How does a binder grip a surface that is part helix and part exposed strand? The strand offers backbone groups to pair with, while the helix mixes greasy and charged side chains, so one small binder must satisfy several kinds of chemistry at once. The target here is a GYD domain-containing protein from Rhodobacterales, and the binder is a nanobody. Every structure and binding effect described is computed, and none is measured.

Target sequence: MTLQLLCSFTATDDGWQAAYDQSAETRAQAGLTQLQLWRAADEPGTVWALYGVNDRAKAQGWLDGAAQLSGGRVASASFLTTL

Starting nanobody: QVQLVESGGGSVQAGGSLRLSCAASGVVDRILEMGWFRQAPGKQREFVAAIKVRSGITYYADSVKGRFTITRDNAKNTMYLQMDSLKPEDTAVYYCNAYVRVSSDRYHMYWGQGTQVTVSS

Structure prediction before any mutation:
């Protein structure tokens, strides 16, 4: 995989982890493969994820739609390629 | 690239109402969603309400459903939060946010500076 997506999430509510786990199929249908999941070391309300991108257009559609569902979930996202 | 300015905060008695406004400027035609979060002293910031810019679909936290109403004036690029039946538990700094597609490769969420809402018993 040469295309990757780096996201950050606002994860300040108690239910974030459960909602994230429950959406795994939606992410898979968007062509995203989870490569890493991190909690920010000094910001406990911030989570970072790295995904492999198997379909750019589906990943774009996920970003355009999915980030709005509970407000503040996706705080930032960048498509990246390996140098 | 997007600036957000909140207004309309203040002090009211329990059972009262306030209307918050959030004016957006800058690259406003790329805003996908706008919303409100709040943070009480010593607490984590929590979601209150959001509105998708194109579709107008709204979302609310369970704690405010039926009491708060989010709306948006597309022509003015301004979002409003009507807060009715206010409770002391609604006391917090209220932050406007906007979720923006800043380029073909990047998305970012922008925050306002916040406006204080105080509800006294």
């Amino acid at each position: 995989m040469t295309l990757q997506l780096l996201c950050s999430f606002t994860a300040t509510d108690d239910g974030w982890q459960a909602a994230y786990d429950q959406s795994a199929e939606t992410r898979a249908q968007a062509g995203l493969t989870q490569l890493q999941l991190w909690r920010a070391a000094d910001e406990p309300g911030t989570v970072w994820a790295l995904y492999g991108v198997n379909d750019r257009a589906k990943a774009q559609g996920w970003l355009d739609g999915a980030a709005q569902l509970s407000g503040g979930r996706v705080a930032s996202a960048s498509f990246l390629t390996t140098l | 690239q997007v600036q957000l300015v909140e207004s309309g905060g203040g002090s009211v008695q329990a059972g009262g109402s306030l209307r918050l406004s959030c004016a957006a400027s800058g690259v406003v035609d790329r805003i996908l969603e706008m919303g409100w979060f709040r943070q009480a002293p010593g607490k984590q910031r929590e979601f209150v309400a959001a509105i998708k810019v194109r579709s107008g679909i709204t979302y609310y936290a369970d704690s405010v459903k039926g009491r708060f109403t989010i709306t948006r004036d597309n022509a003015k690029n301004t979002m409003y939060l009507q807060m009715d039946s206010l409770k002391p538990e609604d006391t917090a700094v209220y932050y406007c946010n906007a979720y923006v597609r800043v380029s073909s490769d990047r998305y970012h969420m922008y925050w306002g500076q916040g406006t204080q809402v105080t509800v006294s018993s």

Numbering runs sequentially along each chain, without an antibody scheme. At the start, the binder's CDR3 loop pairs with the target's strand at Ala75, Ala77 and Phe79, and reaches helix residues from Arg56 to Gln68. Each round is compared with the reference, the best design so far. Swapped residues always belong to the binder, and the partners they touch belong to the target.

What happens with Tyr99 to Phe and His108 to Gln? Tyr99 hydrogen-bonds to the Leu63 backbone and rests against Ala67, Gln68 and Val74, while His108 only grazes Ala75 and Ser76. The pair ranks better and becomes the reference. Phe99 gives up the hydrogen bond but packs against Leu63, Gln68 and Val74, and Gln108 remains peripheral. The binder's Arg101 loses its contact with Gln60 and its salt bridge to Asp64. The contacts do not clearly explain the gain.

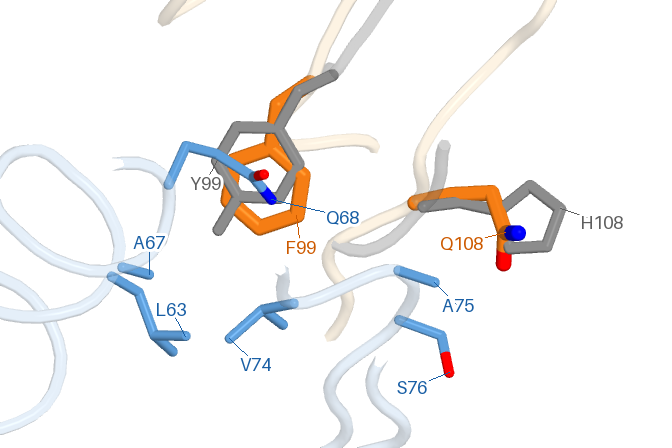
Tyr99 to Phe and His108 to Gln near Leu63, Val74 and Ala75, with old side chains gray, new ones orange and target residues blue. Throughout, dashed lines are the polar contacts of just the one model drawn; the description keeps to bonds found in a majority of the models.

What about Phe99 to Val with Asp105 to Ser, both in CDR3? Phe99 covers Leu63, Gln68 and Val74. Asp105 forms a salt bridge with Arg56, and both pairs with and leans on Phe79. This ranks far worse, with no reliable binding pose. Losing a ring and a charge together may weaken two separate anchors.

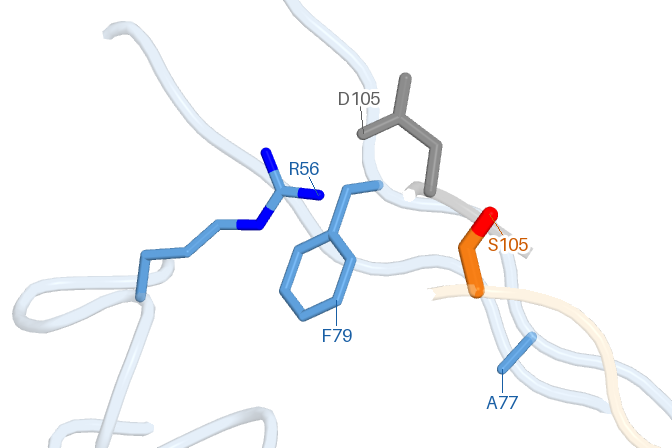
Asp105 to Ser beside Arg56, Ala77 and Phe79.

Can Phe99 to Leu and Asp105 to Ile serve at those same contacts? The design ranks far worse and cannot be placed with confidence. Leucine is greasy but lacks a flat face, and isoleucine cannot answer Arg56's charge, so either could be responsible.

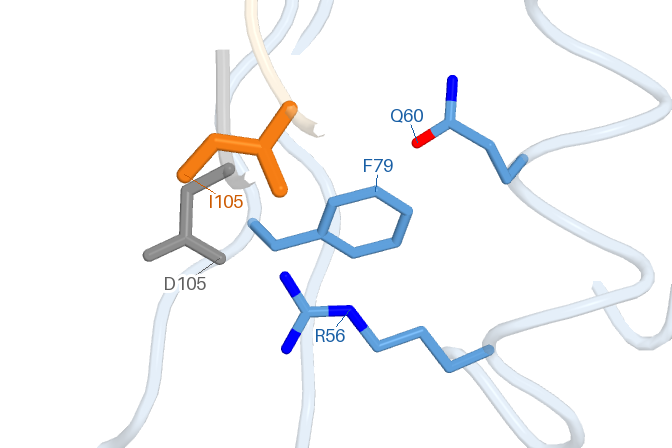
Asp105 to Ile near Arg56, Gln60 and Phe79.

How do Ser104 to Ala and Tyr107 to Pro fare? Ser104 makes a backbone hydrogen bond with Arg56. Tyr107 lies against Leu63 and Ala77, hydrogen-bonds to Asp64 and pairs backbones with Ala77. They rank far worse, and the pose is uncertain. Proline has no amide hydrogen, so it plausibly disrupts the strand pairing.

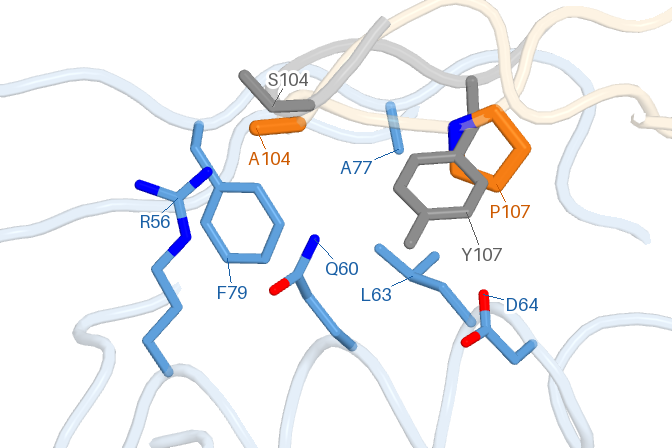
Ser104 to Ala and Tyr107 to Pro, overlaid on the reference pose near Arg56, Asp64 and Ala77.

Where do Phe99 to Leu and Gln108 to Asp lead? The ring sits on Leu63 and Val74, while the glutamine merely brushes Ala75 and Ser76. The result ranks far worse, without a dependable pose. Leu99 has now appeared in two such designs, which casts suspicion on it, though aspartate is also a poor strand former.

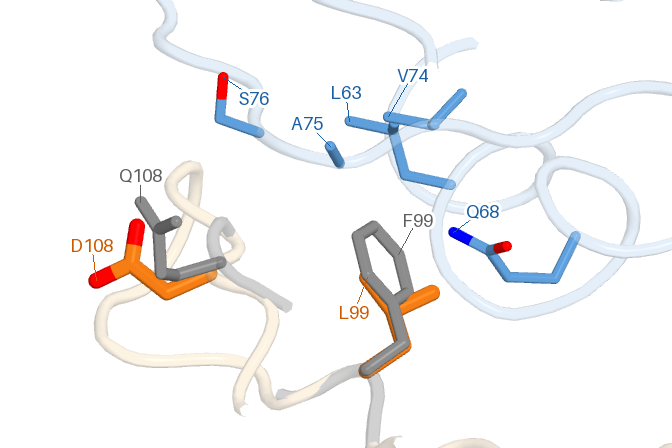
Phe99 to Leu and Gln108 to Asp, overlaid on the reference pose near Leu63, Val74 and Ser76.

What follows from Lys52 to Ser and Tyr107 to Trp? Lys52, in CDR2, touches Gly65 and hydrogen-bonds to its backbone, while Tyr107 spans Leu63, Asp64 and Ala77. The variant ranks far worse, and no convincing complex emerges. Serine may be too short to reach, and tryptophan may fit poorly between helix and strand.

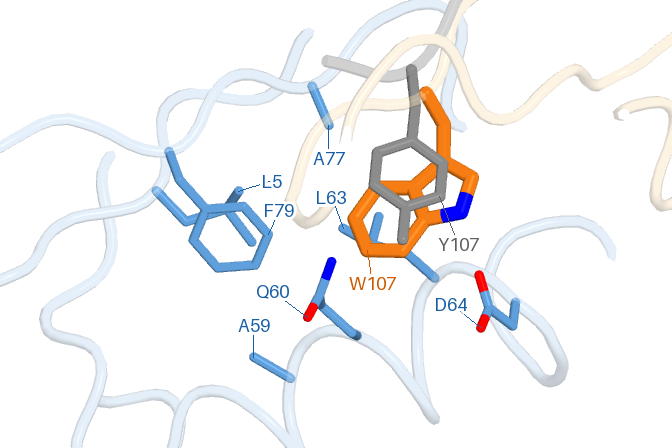
Tyr107 to Trp, overlaid on the reference pose near Leu63, Asp64 and Ala77.

What if the swaps are Tyr107 to Leu and Met109 to Phe? Tyr107 links Asp64 to the strand, and Met109 packs against Ala75 and pairs with its backbone. This combination ranks far worse, its placement unresolved. Leucine cannot bond to Asp64 through its side chain, and a rigid ring may suit position 109 poorly.

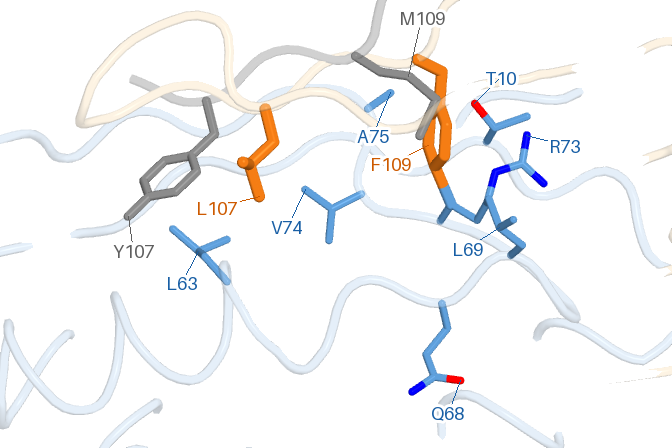
Tyr107 to Leu and Met109 to Phe near Leu63, Arg73 and Ala75.

How does the site take Phe99 to Trp and Tyr107 to Phe, at the two rings touching Leu63? It ranks the pair far worse, with no trustworthy pose. Being aromatic is apparently not enough: Trp99 may be too bulky, and Phe107 lacks the hydroxyl for Asp64.

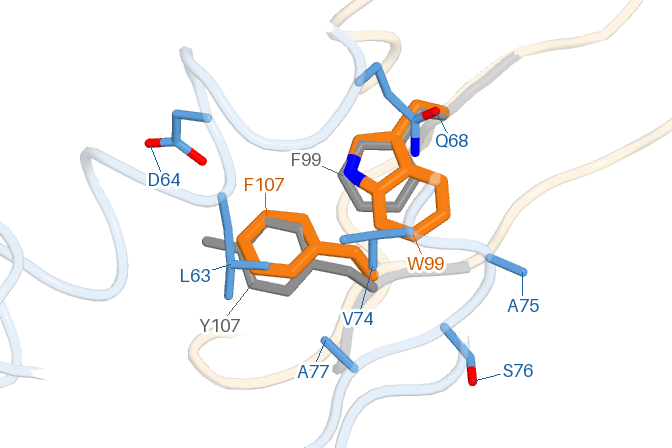
Phe99 to Trp and Tyr107 to Phe, overlaid on the reference pose near Leu63, Asp64 and Val74.

What comes of Asp105 to Gly and Tyr107 to Ser? The old side chains engage Arg56, Phe79, Leu63, Asp64 and Ala77. The design ranks far worse. Both new residues still pair backbones with Phe79 and Ala77, but their side-chain contacts vanish. Elsewhere, the binder's Phe37 gains Thr10, while Lys52 loses its bond to Gly65 and Phe99 leaves Gln68. Backbone pairing alone seems insufficient.

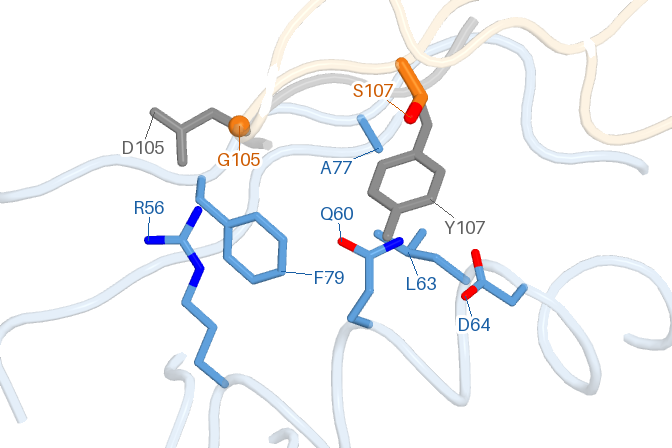
Asp105 to Gly and Tyr107 to Ser near Arg56, Asp64, Ala77 and Phe79.

And Asp105 to Asn with Tyr107 to Phe, close relatives of the residues that bond to Arg56 and Asp64? These rank far worse too. Asn105 still hydrogen-bonds to Arg56, Phe107 packs against Gln60, Leu63, Ala77 and Phe79, and the backbone pairing survives. But the salt bridge and the bond to Asp64 disappear, as do the binder's Leu32 contact with Asp64, Lys52 bond to Gly65 and Phe99 contact with Gln68. Shape apparently cannot replace the charge and hydroxyl together.

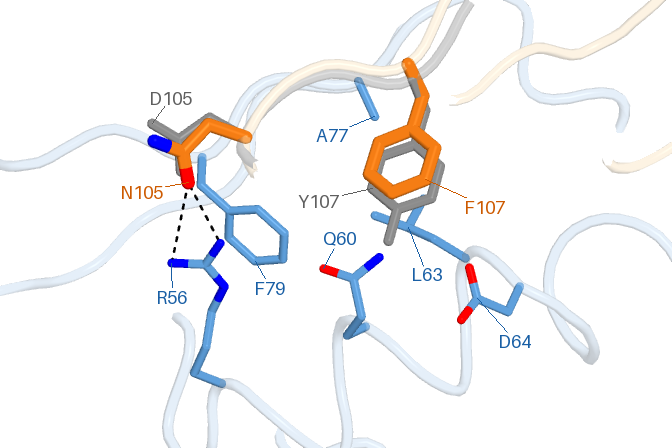
Asp105 to Asn and Tyr107 to Phe near Arg56, Gln60, Asp64 and Phe79.

What do Lys52 to Thr and Phe99 to Ser do? The lysine reaches Gly65, and the ring covers Leu63, Gln68 and Val74. The new design ranks far worse and finds no settled pose. Two short polar side chains probably leave that stretch of the target uncovered.

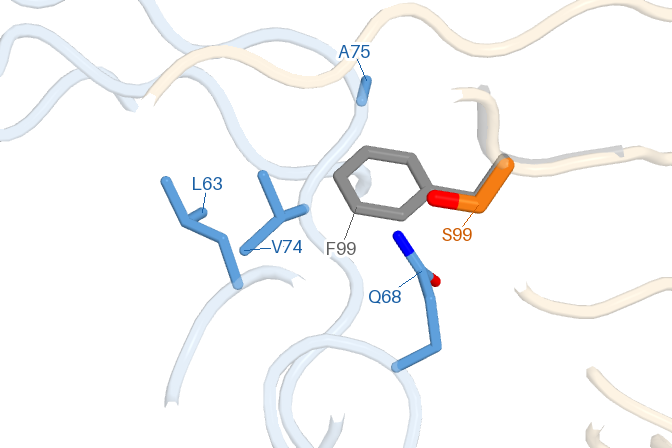
Phe99 to Ser, overlaid on the reference pose near Leu63, Gln68 and Val74.

How about Phe99 to Asn, at the Leu63 and Val74 patch, with Ser104 to Thr, whose backbone bond is with Arg56? Again the variant ranks far worse, its pose in doubt. A small amide is a poor match for greasy partners, though threonine's branch might also disturb the loop.

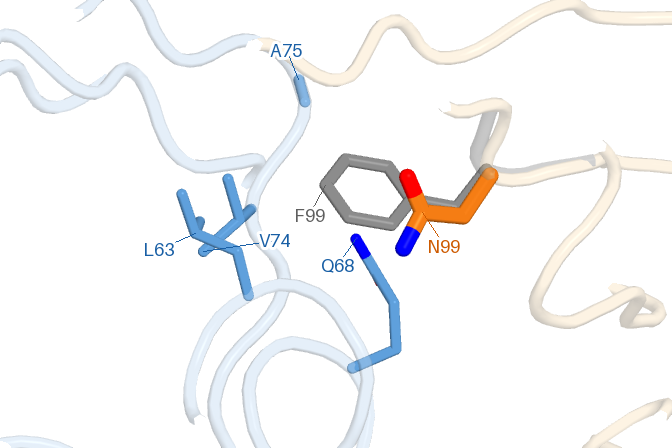
Phe99 to Asn, overlaid on the reference pose near Leu63 and Val74.

Does the interface accept Glu33 to Leu and Tyr107 to Val? Glu33, in CDR1, rests against Gln68, and Tyr107 contacts Leu63, Asp64 and Ala77. The pair ranks far worse, with no credible placement. Valine suits strands but probably cannot reach across to the helix. Leu33's share is unknown.

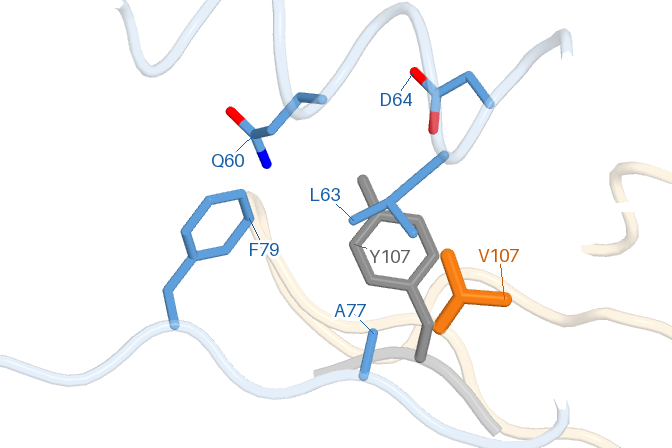
Tyr107 to Val, overlaid on the reference pose near Leu63, Asp64 and Ala77.

What of Leu32 to Phe and Tyr107 to Arg, where both old residues touch Asp64? This ranks far worse and yields no reliable complex. Arginine could in principle pair with Asp64, but may not reproduce the ring's packing on Leu63, and Phe32 may add crowding.

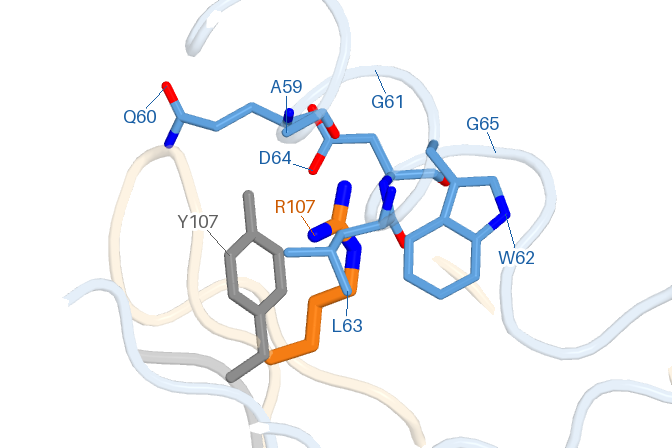
Tyr107 to Arg, overlaid on the reference pose near Gln60, Leu63 and Asp64.

Where do Phe99 to Gly and Tyr107 to Phe land? The old rings share Leu63, with one extending to Val74 and the other bonding to Asp64. The variant ranks far worse, without a secure pose. Glycine removes the packing at 99 entirely, and the missing hydroxyl at 107 probably compounds the loss.

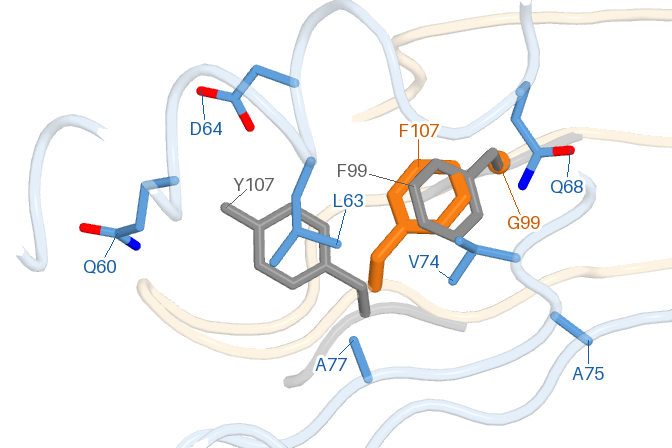
Phe99 to Gly and Tyr107 to Phe, overlaid on the reference pose near Leu63, Asp64 and Val74.

What happens with Arg106 to Glu and Met109 to Arg? Arg106 leans on Ser78, and Met109 packs and pairs with Ala75. This design ranks better and becomes the reference. Glu106 adds a hydrogen bond to Ser78, while Arg109 keeps the Ala75 contacts and bonds to the Val74 backbone. The binder's Gln108 now bonds to the Ala75 backbone, although Phe99 leaves Gln68. Extra hydrogen bonding along the strand is the likely benefit, but neither swap can claim it alone.

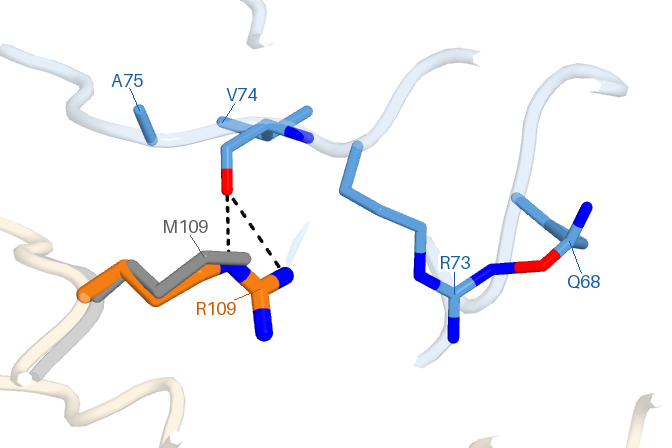
Met109 to Arg near Gln68, Arg73, Val74 and Ala75.

How do Asp29 to Ser and Phe99 to Tyr compare? Asp29 has no steady partner, and Phe99 lies on Leu63 and Val74. They rank better, and both are carried forward. Ser29 also makes no steady contact, while Tyr99 keeps the packing and restores the hydrogen bond to the Leu63 backbone. Among other binder residues, Phe37 gains Ala11, Arg109 meets Arg73, Gln44 moves from Thr12 to Pro44, Arg45 releases Thr12, and Lys52 stops packing on Gly65. The hydroxyl may help, but Phe99 was part of an earlier gain, so Ser29 or the shifted contacts could matter as much.

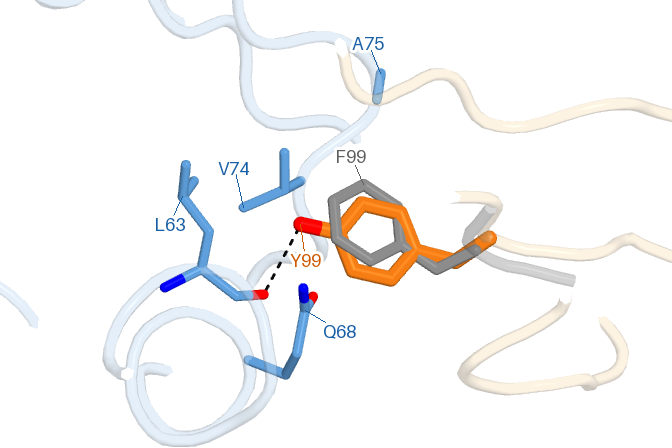
Phe99 to Tyr near Leu63, Gln68 and Val74.

What about Tyr99 to Val and Ser104 to Glu? Tyr99 holds Leu63 and Val74, and Ser104 now makes backbone hydrogen bonds with Arg56 and Gln60. The pair ranks far worse, with the pose unresolved. Any attraction between glutamate and Arg56 apparently fails to offset the lost ring, or glutamate itself may fit badly.

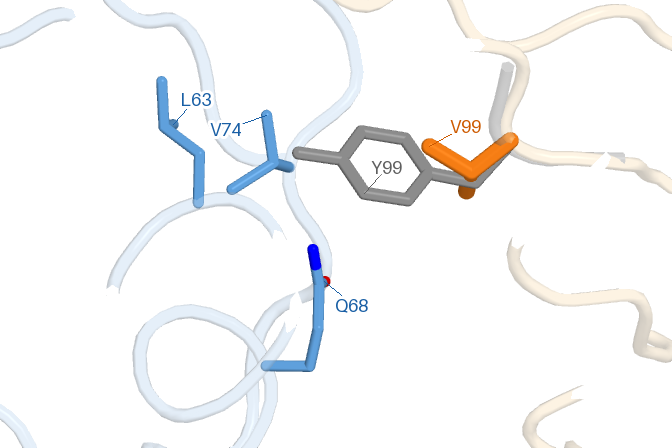
Tyr99 to Val, overlaid on the reference pose near Leu63, Gln68 and Val74.

And Tyr99 to Ser with Arg109 to Phe? Tyr99 packs on Leu63 and Val74. Arg109 bonds to Gln68 and the Val74 and Ala75 backbones, and lies against Ala75 and the like-charged Arg73. This ranks far worse, and no dependable pose appears. Relieving the charge repulsion probably cannot repay the lost ring packing and side-chain hydrogen bonds.

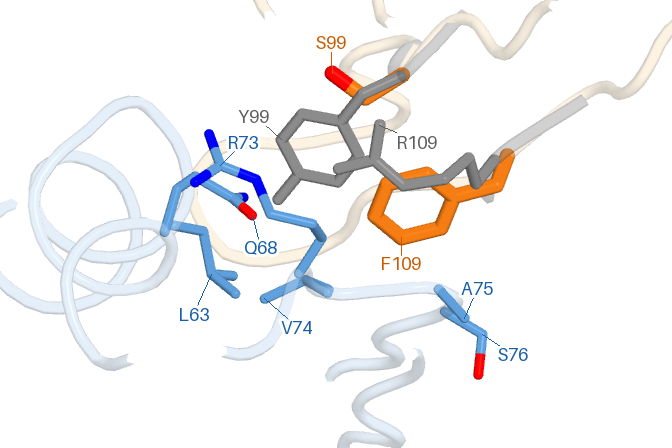
Tyr99 to Ser and Arg109 to Phe, overlaid on the reference pose near Leu63, Gln68, Arg73 and Val74.

The best design overall carries Asp29 to Ser, Arg106 to Glu, His108 to Gln and Met109 to Arg, with tyrosine back at 99. It ranks far better than the start, and its predicted interface is confident.

Final nanobody: QVQLVESGGGSVQAGGSLRLSCAASGVVSRILEMGWFRQAPGKQREFVAAIKVRSGITYYADSVKGRFTITRDNAKNTMYLQMDSLKPEDTAVYYCNAYVRVSSDEYQRYWGQGTQVTVSS

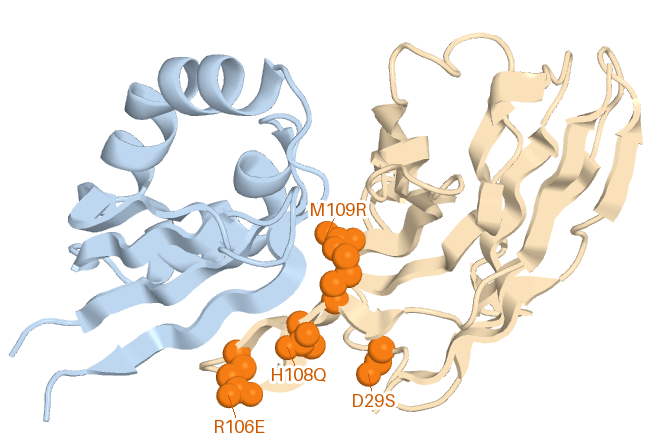
The whole final complex, with the target pale blue, the binder pale orange and side chains that differ from the start as orange spheres.

So what does this target want? The predictions favor a CDR3 whose positions 105, 107 and 109 pair backbones with the target's Phe79, Ala77 and Ala75, with side chains reaching to the helix. They favor tyrosine or phenylalanine at 99 over Leu63 and Val74, aspartate at 105 against Arg56, and tyrosine at 107 to cover Leu63 and bond to Asp64. Polar residues at 106, 108 and 109 accompany the gains, and serine stays at 104. Around this core, the binder's Glu33 forms a salt bridge with Arg73, Phe37 and Phe47 pack against that same arginine, and Trp111 rests on Thr10.

The predictions disfavor small, aliphatic or oversized residues at 99, losing the charge at 105, any tested replacement for Tyr107, and phenylalanine at 109. Because every swap came with a partner, these preferences are inferred from recurring patterns, and real binding remains untested.